Researcher: The target is a WGR domain-containing protein from Herbaspirillum: MKKIEFNGYLIVYLTDNLFGRWRGSFAVLKNRAEVSRGSLPLQARSAEDAESELLAAAKRCMAHPLAA

The starting nanobody, numbered sequentially along its chain, is: EVQLVESGGGLVQPGRSLTLSCAASGFIDDIDLVGWYRQAPGKQRELVAAIQDGEPFYADSVKGRFTISRDNAKNSIYLQMNSLRPEDTALYYCALRKFQVLRGSVEVKTYWGQGTQVTVSS

The predicted pose of the binder on its target:
């Protein structure tokens, strides 16, 4: 599990390799509260690329917080 | 906390079937992964089957023979094991992973049952 601070947000994320299929989970926090979270399949074929792909998805959720 | 209780193991002949059950109790919100693991004598615990976002995943060694399922109304996870082989002999564990926002951060914790023994022998 990894953490990064970006533009006043805290992004916490982890990746899973389920039998060769990469997946990721993340949460985006602001002021110590969750503003978004997600879980998704990843197209990456390595752990490093999977983390990069997941972080990009999490950053998109910073621009578009959870819809009701 | 979460408590997990496995059942349904036993001694069976090769080619037979067993259904494993895992009953979950306690605070079972924010589960992002459920799975069945197994540990044979002298080996490391290995993932056998998992569900994430409603999608099942299987180890190649069990694909086509085992089926994982989840009943959210009963807080239960199942593993249907068909065409059992001697190499399936192991202690089988149910696991749930919580991914929750707590105390201004994220806490990730995996909960394990005590296991149920499956023995496949002539």
């Amino acid at each position: 599990m990894k953490k990064i601070e970006f533009n006043g947000y805290l992004i916490v994320y982890l990746t899973d390799n389920l039998f060769g299929r990469w997946r990721g989970s993340f949460a985006v926090l602001k002021n110590r509260a969750e503003v978004s979270r997600g879980s998704l399949p990843l197209q990456a074929r390595s752990a490093e690329d999977a983390e990069s792909e997941l972080l990009a998805a999490a950053k998109r959720c910073m621009a578009h917080p959870l819809a009701a | 906390e979460v408590q997990l209780v496995e059942s349904g193991g036993g001694l069976v002949q090769p080619g037979r079937s067993l259904t494993l059950s895992c009953a979950a109790s306690g605070f079972i919100d924010d589960i992002d992964l459920v799975g069945w693991y197994r540990q044979a004598p002298g080996k490391q615990r290995e993932l056998v089957a998992a569900i994430q976002d409603g999608e099942p995943f299987y180890a190649d060694s069990v694909k086509g023979r085992f089926t994982i399922s989840r009943d959210n109304a009963k807080n239960s996870i199942y593993l249907q094991m068909n065409s059992l082989r001697p190499e399936d002999t192991a202690l089988y564990y149910c696991a749930l992973r919580k991914f929750q926002v707590l105390r201004g951060s994220v806490e990730v914790k995996t909960y394990w049952g005590q296991g149920t023994q499956v023995t496949v022998s002539s």

Modeller: All structures and outcomes here are computed predictions, not measurements.

Researcher: Gain, loss or no change from R97->N in the binder's CDR3?

Modeller: A predicted loss. R97 forms a salt bridge with target D16, whereas the shorter, neutral asparagine finds no steady partner. Losing that charge pair probably contributes, though contacts also shift elsewhere. The starting design remains the parent.

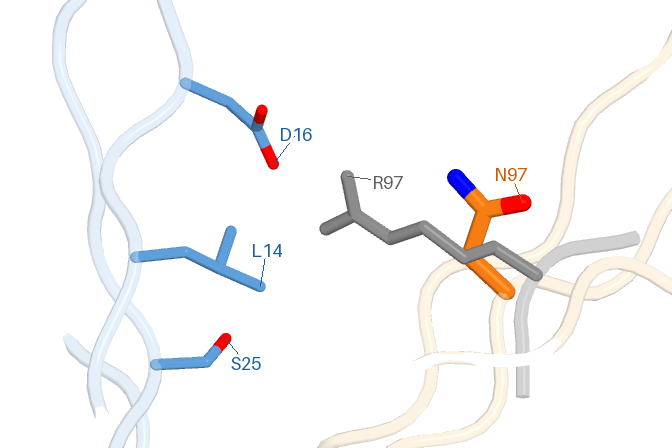
R97->N beside target L14, D16 and S25, with the old side chain gray, the new one orange and target residues blue. These views use one predicted model apiece and draw its polar contacts as dashes; the description keeps to bonds found in a majority of the models.

Researcher: What is the expected affinity change for D53->G in CDR2 with R97->H?

Modeller: A decrease is expected. D53 gives up a salt bridge to target R23 and a hydrogen bond to target S39. Histidine, usually uncharged, fails to keep the bridge to target D16. Either edit could be responsible.

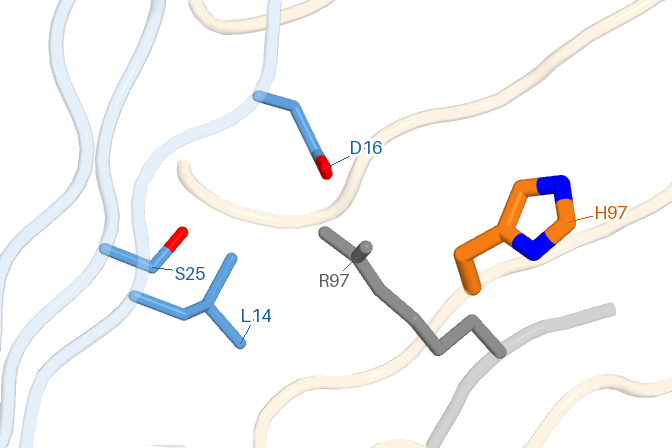
R97->H beside target L14, D16 and S25.

Researcher: In short, what is the expected effect of Y58->E with A59->F, both in CDR2?

Modeller: They are expected to diminish binding greatly, leaving no reliable placement for the binder. In the parent, A59 rests against target F19, which Y58 only grazes. A phenyl ring may not fit where alanine's methyl group sits, but this pair cannot establish that.

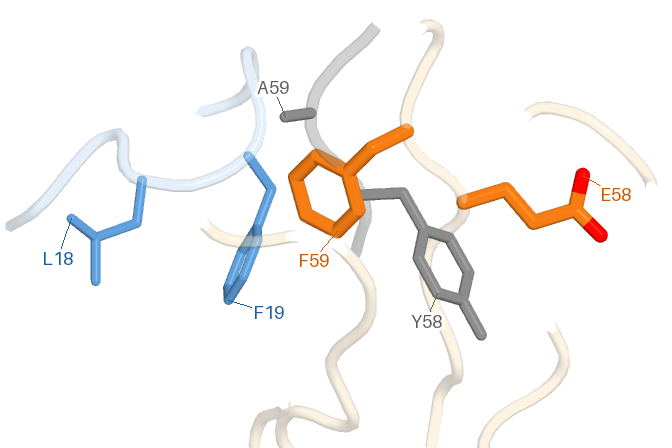
A59->F and Y58->E beside target L18 and F19.

Researcher: Does Y58->E alone damage the interface?

Modeller: No, predicted binding holds, and the parent stays. Glutamate, like tyrosine, only brushes target F19. That points to A59->F, alone or in combination, as the source of the previous loss.

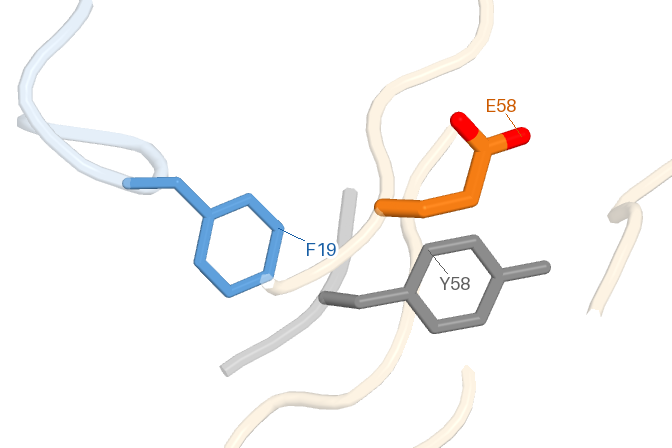
Y58->E beside target F19.

Researcher: Is binding preserved with F57->K in CDR2 and V101->I in CDR3?

Modeller: No, it is predicted to fall. The F57 ring lies against target L18, F19, R21 and R23. Lysine keeps only the packing with F19 and brings a positive charge near R23. Isoleucine retains valine's contacts with target L29 and E34, so the lysine is the likelier cause, though it is not isolated.

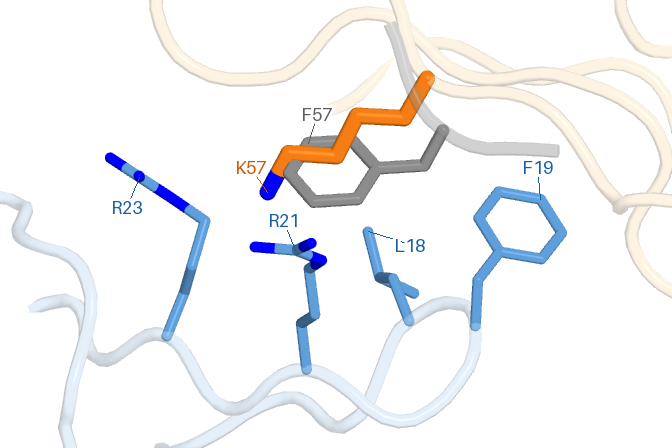
F57->K beside target L18, F19, R21 and R23.

Researcher: After D53->E, does binding go down?

Modeller: No, modelled binding stays level, and the edit is not kept. The longer glutamate touches target S39 but loses the hydrogen bond to it and the salt bridge to target R23. Those bonds therefore look dispensable.

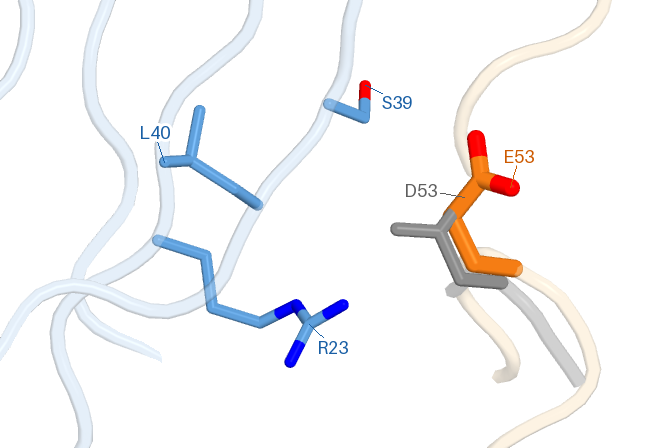
D53->E beside target R23, S39 and L40.

Researcher: Gain, loss or no change from A59->I?

Modeller: A predicted loss. Isoleucine still meets target F19, but binder E55 loses its bridge to target R21, and binder F57 loses contact with target L18. The extra bulk may nudge CDR2 out of place.

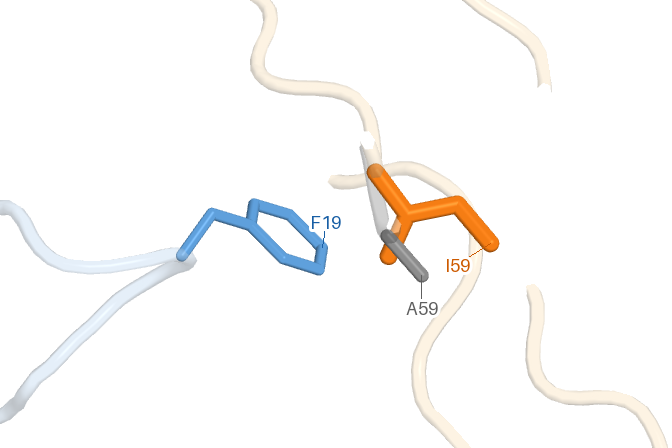
A59->I beside target F19.

Researcher: What affinity change is expected for D32->Y in CDR1 with F57->Q?

Modeller: A large predicted decrease, with no trustworthy bound arrangement. Bulky tyrosine replaces an aspartate that hydrogen-bonds to target S25, and polar glutamine replaces the ring against target L18 and F19. Their effects cannot be separated.

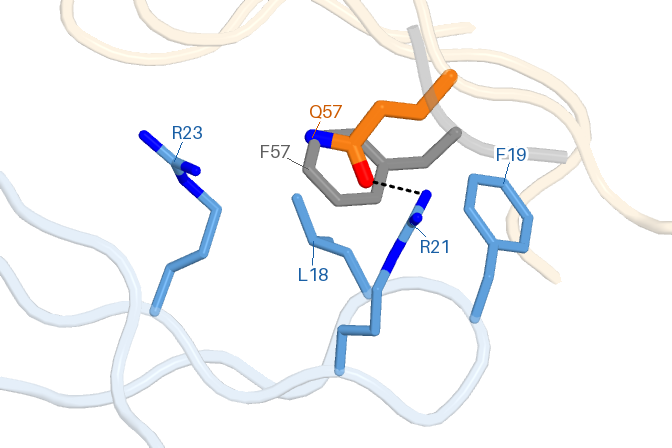
F57->Q beside target L18, F19, R21 and R23.

Researcher: What should E55->D in CDR2 with R97->V do to binding?

Modeller: They are expected to diminish it sharply, and the binder's position becomes uncertain. In the parent, E55 pairs with target R21 and R23. Aspartate keeps the charge but may lack the reach, while valine cannot form a salt bridge with target D16. Both could contribute.

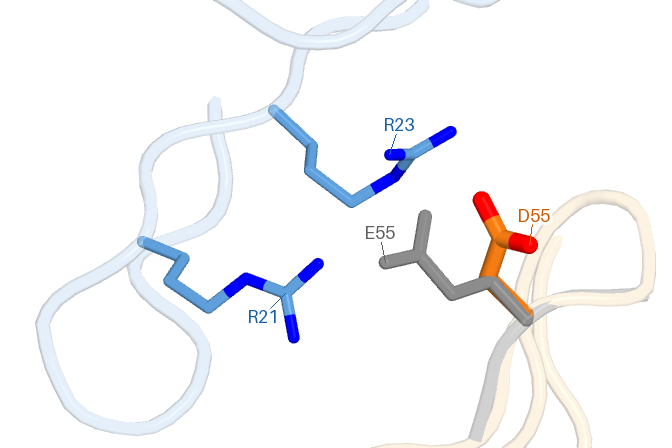
E55->D beside target R21 and R23, with the variant laid onto the earlier design's pose.

Researcher: Does R97->E with F99->L, both in CDR3, damage the interface?

Modeller: No, predicted binding benefits, and this variant becomes the parent. With its charge reversed, residue 97 switches from target D16 to target R23. The smaller L99 lets go of target L14 and A27 but keeps target S25, F26 and the backbone hydrogen bond to R37. Binder I31 and L33 gain packing, while binder D30 and E55 each lose a salt bridge. Neither edit can take the credit alone.

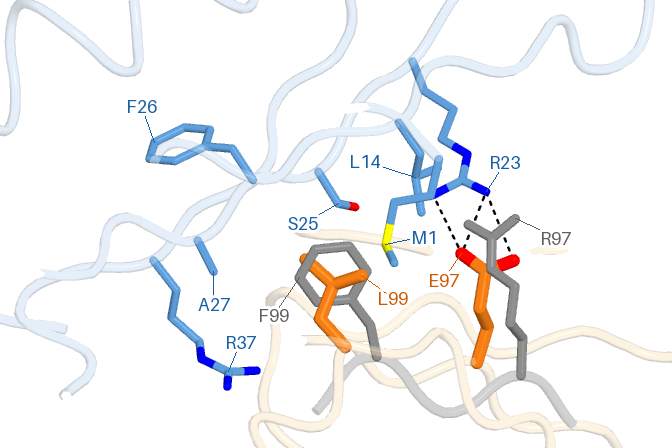
F99->L and R97->E among target L14, R23, S25, F26, A27 and R37.

Researcher: Is binding preserved with L33->F in CDR1 and F57->A?

Modeller: No, it is predicted to drop steeply, with no dependable pose. Both original residues touch target L18. Alanine would leave much of the space filled by F57 empty, though the added bulk at 33 could also matter.

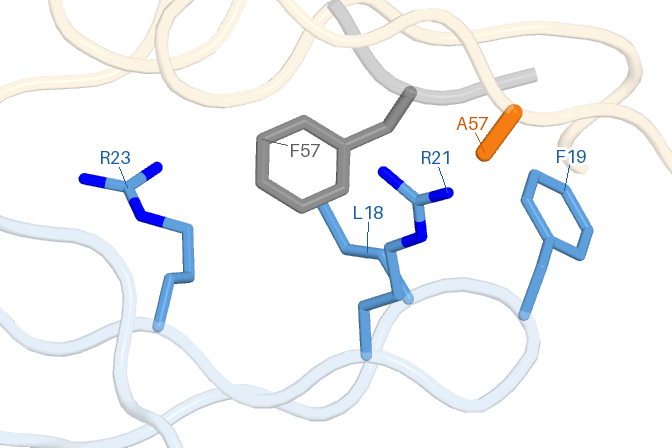
F57->A beside target L18, F19, R21 and R23.

Researcher: After F57->N with G104->L in CDR3, does binding go down?

Modeller: Yes, computed binding falls a long way, and the complex cannot be modelled confidently. The aromatic ring at 57 is gone again. G104 only skims target R32, but glycine allows backbone turns that leucine resists, so either edit may hurt.

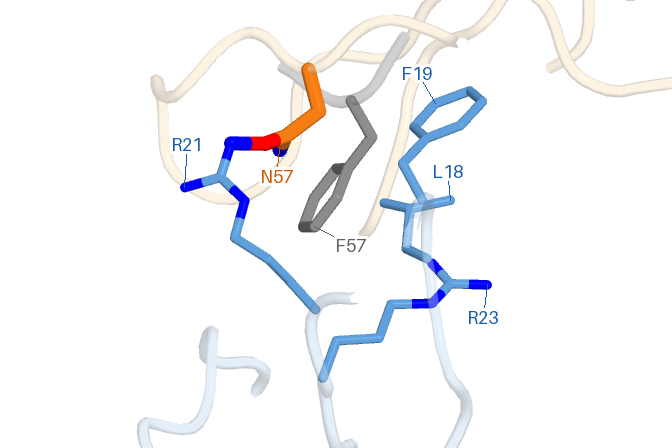
F57->N beside target L18, F19, R21 and R23.

Researcher: Gain, loss or no change from L99->I?

Modeller: A large predicted loss. L99 sits against target S25 and F26 and makes a backbone hydrogen bond to target R37. Isoleucine is the same size but branches nearer the backbone, which might disturb that bond. There is no reliable structure to confirm this.

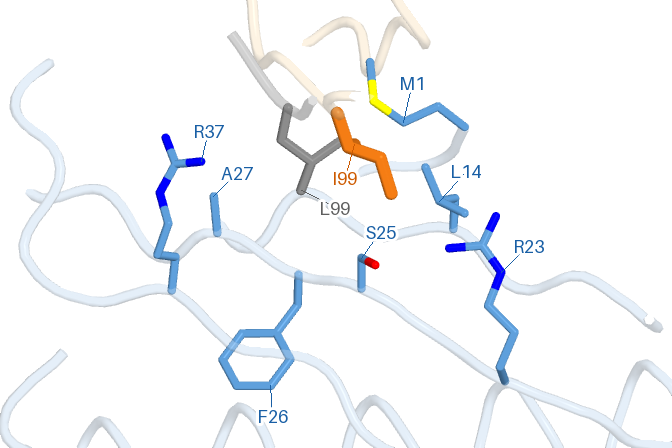
L99->I near target L14, S25, F26 and R37, with the variant laid onto the earlier design's pose.

Researcher: What is the expected affinity change for I31->N in CDR1 with F57->Y?

Modeller: An increase is expected, and both edits pass into the parent. I31 lies against target R37 and G38; asparagine sits against target G38 and S39 and hydrogen-bonds to the serine. Tyrosine keeps the ring's contacts with target L18, F19, R21 and R23 while adding a hydroxyl. Better polar pairing may explain the gain, through either edit or both.

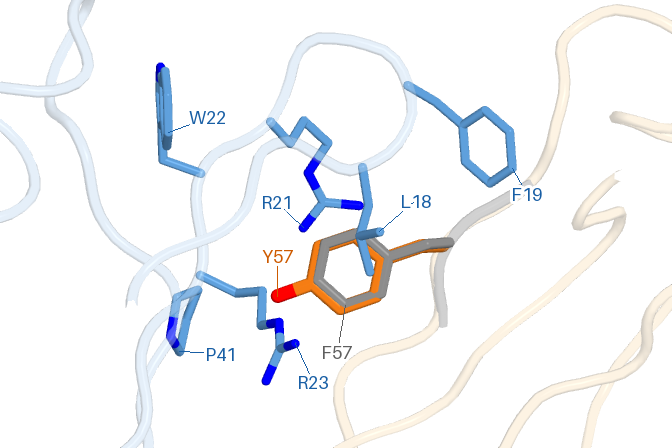
F57->Y beside target L18, F19, R21 and R23.

Researcher: What is the expected effect of A59->I on this parent?

Modeller: It is expected to diminish binding severely, this time without a credible pose. Every larger residue tried at 59 accompanies a loss, suggesting little room beside target F19.

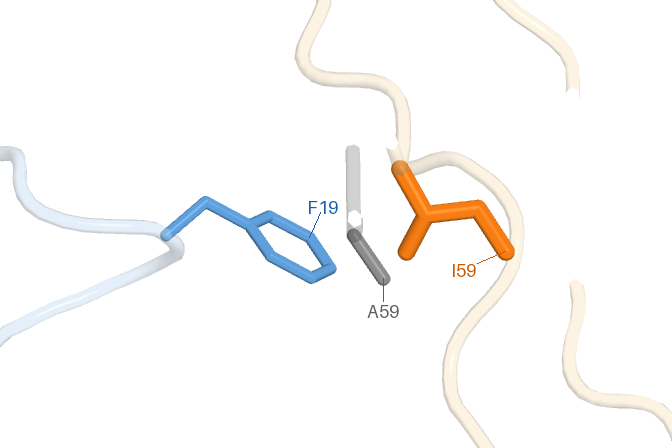
A59->I beside target F19.

Researcher: Does the reversion E97->R damage the interface?

Modeller: No, predicted binding improves, making this the parent. Residue 97 leaves target R23, regains the bridge to target D16, lies against target L14 and hydrogen-bonds to target S25. Binder Q52 picks up a hydrogen bond to target R23, and binder A50 meets target L18. Arginine's length and charge seem to suit this site, so the earlier paired gain may have owed little to glutamate.

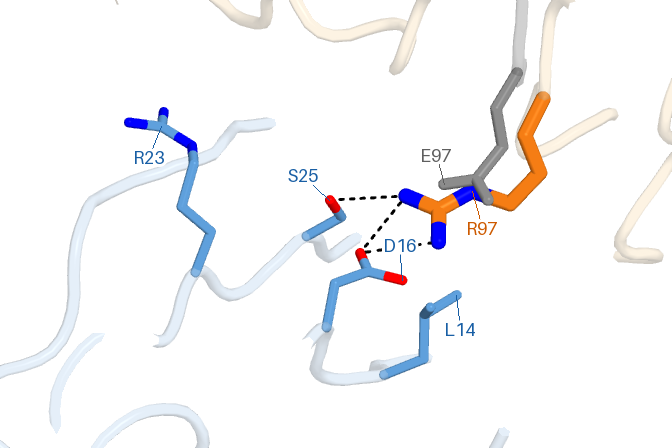
E97->R beside target L14, D16, R23 and S25.

Researcher: Is binding preserved with Q52->G in CDR2 and V101->F?

Modeller: No, it is predicted to be much reduced, and the binder docks differently. Glycine has no side chain to replace Q52's hydrogen bonds to target R23 and S25. Residue 101 moves from target L29 and E34 to target A27 and R37. Lost bonds, added bulk or both could drive the shift.

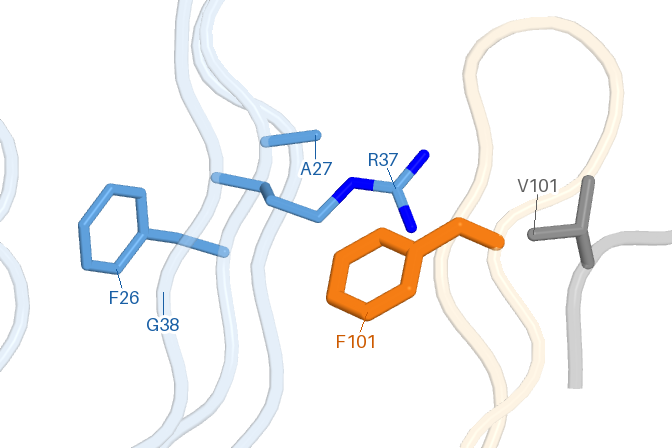
V101->F near target F26, A27, R37 and G38, with the old binder laid onto the new pose.

Researcher: After L99->M, does binding go down?

Modeller: No, modelled binding stays level, so leucine remains. Flexible methionine keeps the same contacts and also reaches target V12, without evident benefit. Like leucine and phenylalanine, it is unbranched at the first side-chain carbon, which may be why it fits.

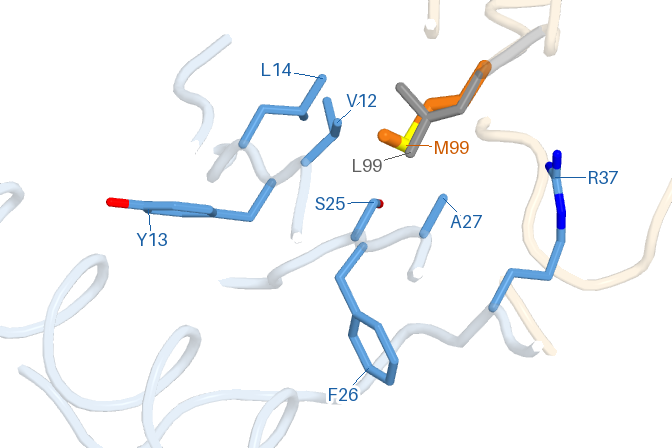
L99->M among target V12, L14, S25, F26 and R37.

Researcher: Gain, loss or no change from L33->F alone?

Modeller: No predicted change to speak of, and the parent stays. Either hydrophobic residue touches target L18, although with phenylalanine, binder N31 and R97 each lose a hydrogen bond. This tolerance points to F57->A in the earlier pair, albeit on a different parent.

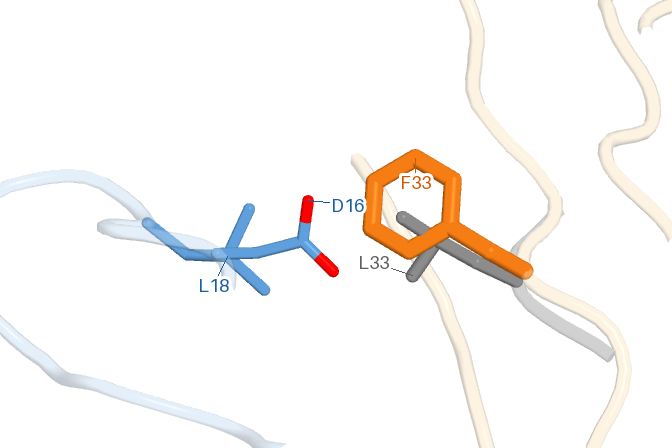
L33->F beside target D16 and L18.

Researcher: Which design comes out best overall?

Modeller: The one carrying I31->N, F57->Y and F99->L, with R97 restored. It is predicted to bind far better than the start, through a confidently modelled interface: EVQLVESGGGLVQPGRSLTLSCAASGFIDDNDLVGWYRQAPGKQRELVAAIQDGEPYYADSVKGRFTISRDNAKNSIYLQMNSLRPEDTALYYCALRKLQVLRGSVEVKTYWGQGTQVTVSS

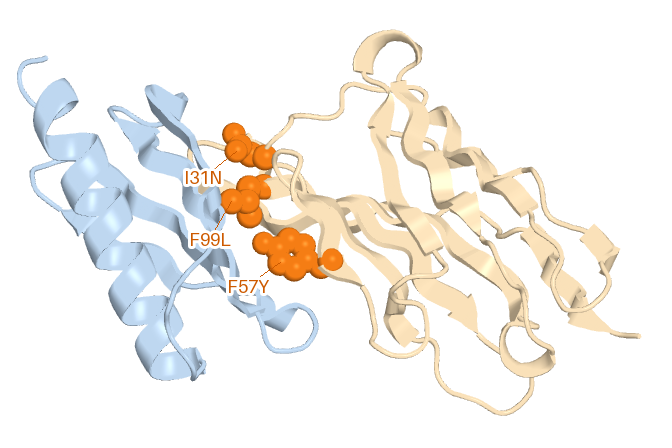
The whole final complex, with the target pale blue, the binder pale orange and side chains that differ from the start as orange spheres.

Researcher: What does this target want from a binder?

Modeller: The predictions favor an aromatic ring at binder position 57, spread across target L18, F19, R21 and R23; in the final model, tyrosine also hydrogen-bonds to that R23. Around the ring, binder L33 and A50 cover target L18, while framework L47 and a small A59 meet target F19.

The favored polar partners are binder R97 for target D16, binder E55 for target R21 and R23, binder Q52 for target R23 and S25, and binder N31 for target S39. Of these, only position 97 is varied alone. In CDR3, the predictions also favor leucine or methionine at 99, with its backbone bond to target R37, and retain V101 against target L29 and E34.

They argue against bulk at 59, isoleucine at 99 and short neutral residues at 97. They also disfavor removing the ring at 57, though that evidence comes from paired edits. Binder positions 33, 53 and 58 tolerate the single edits tried, with no predicted gain.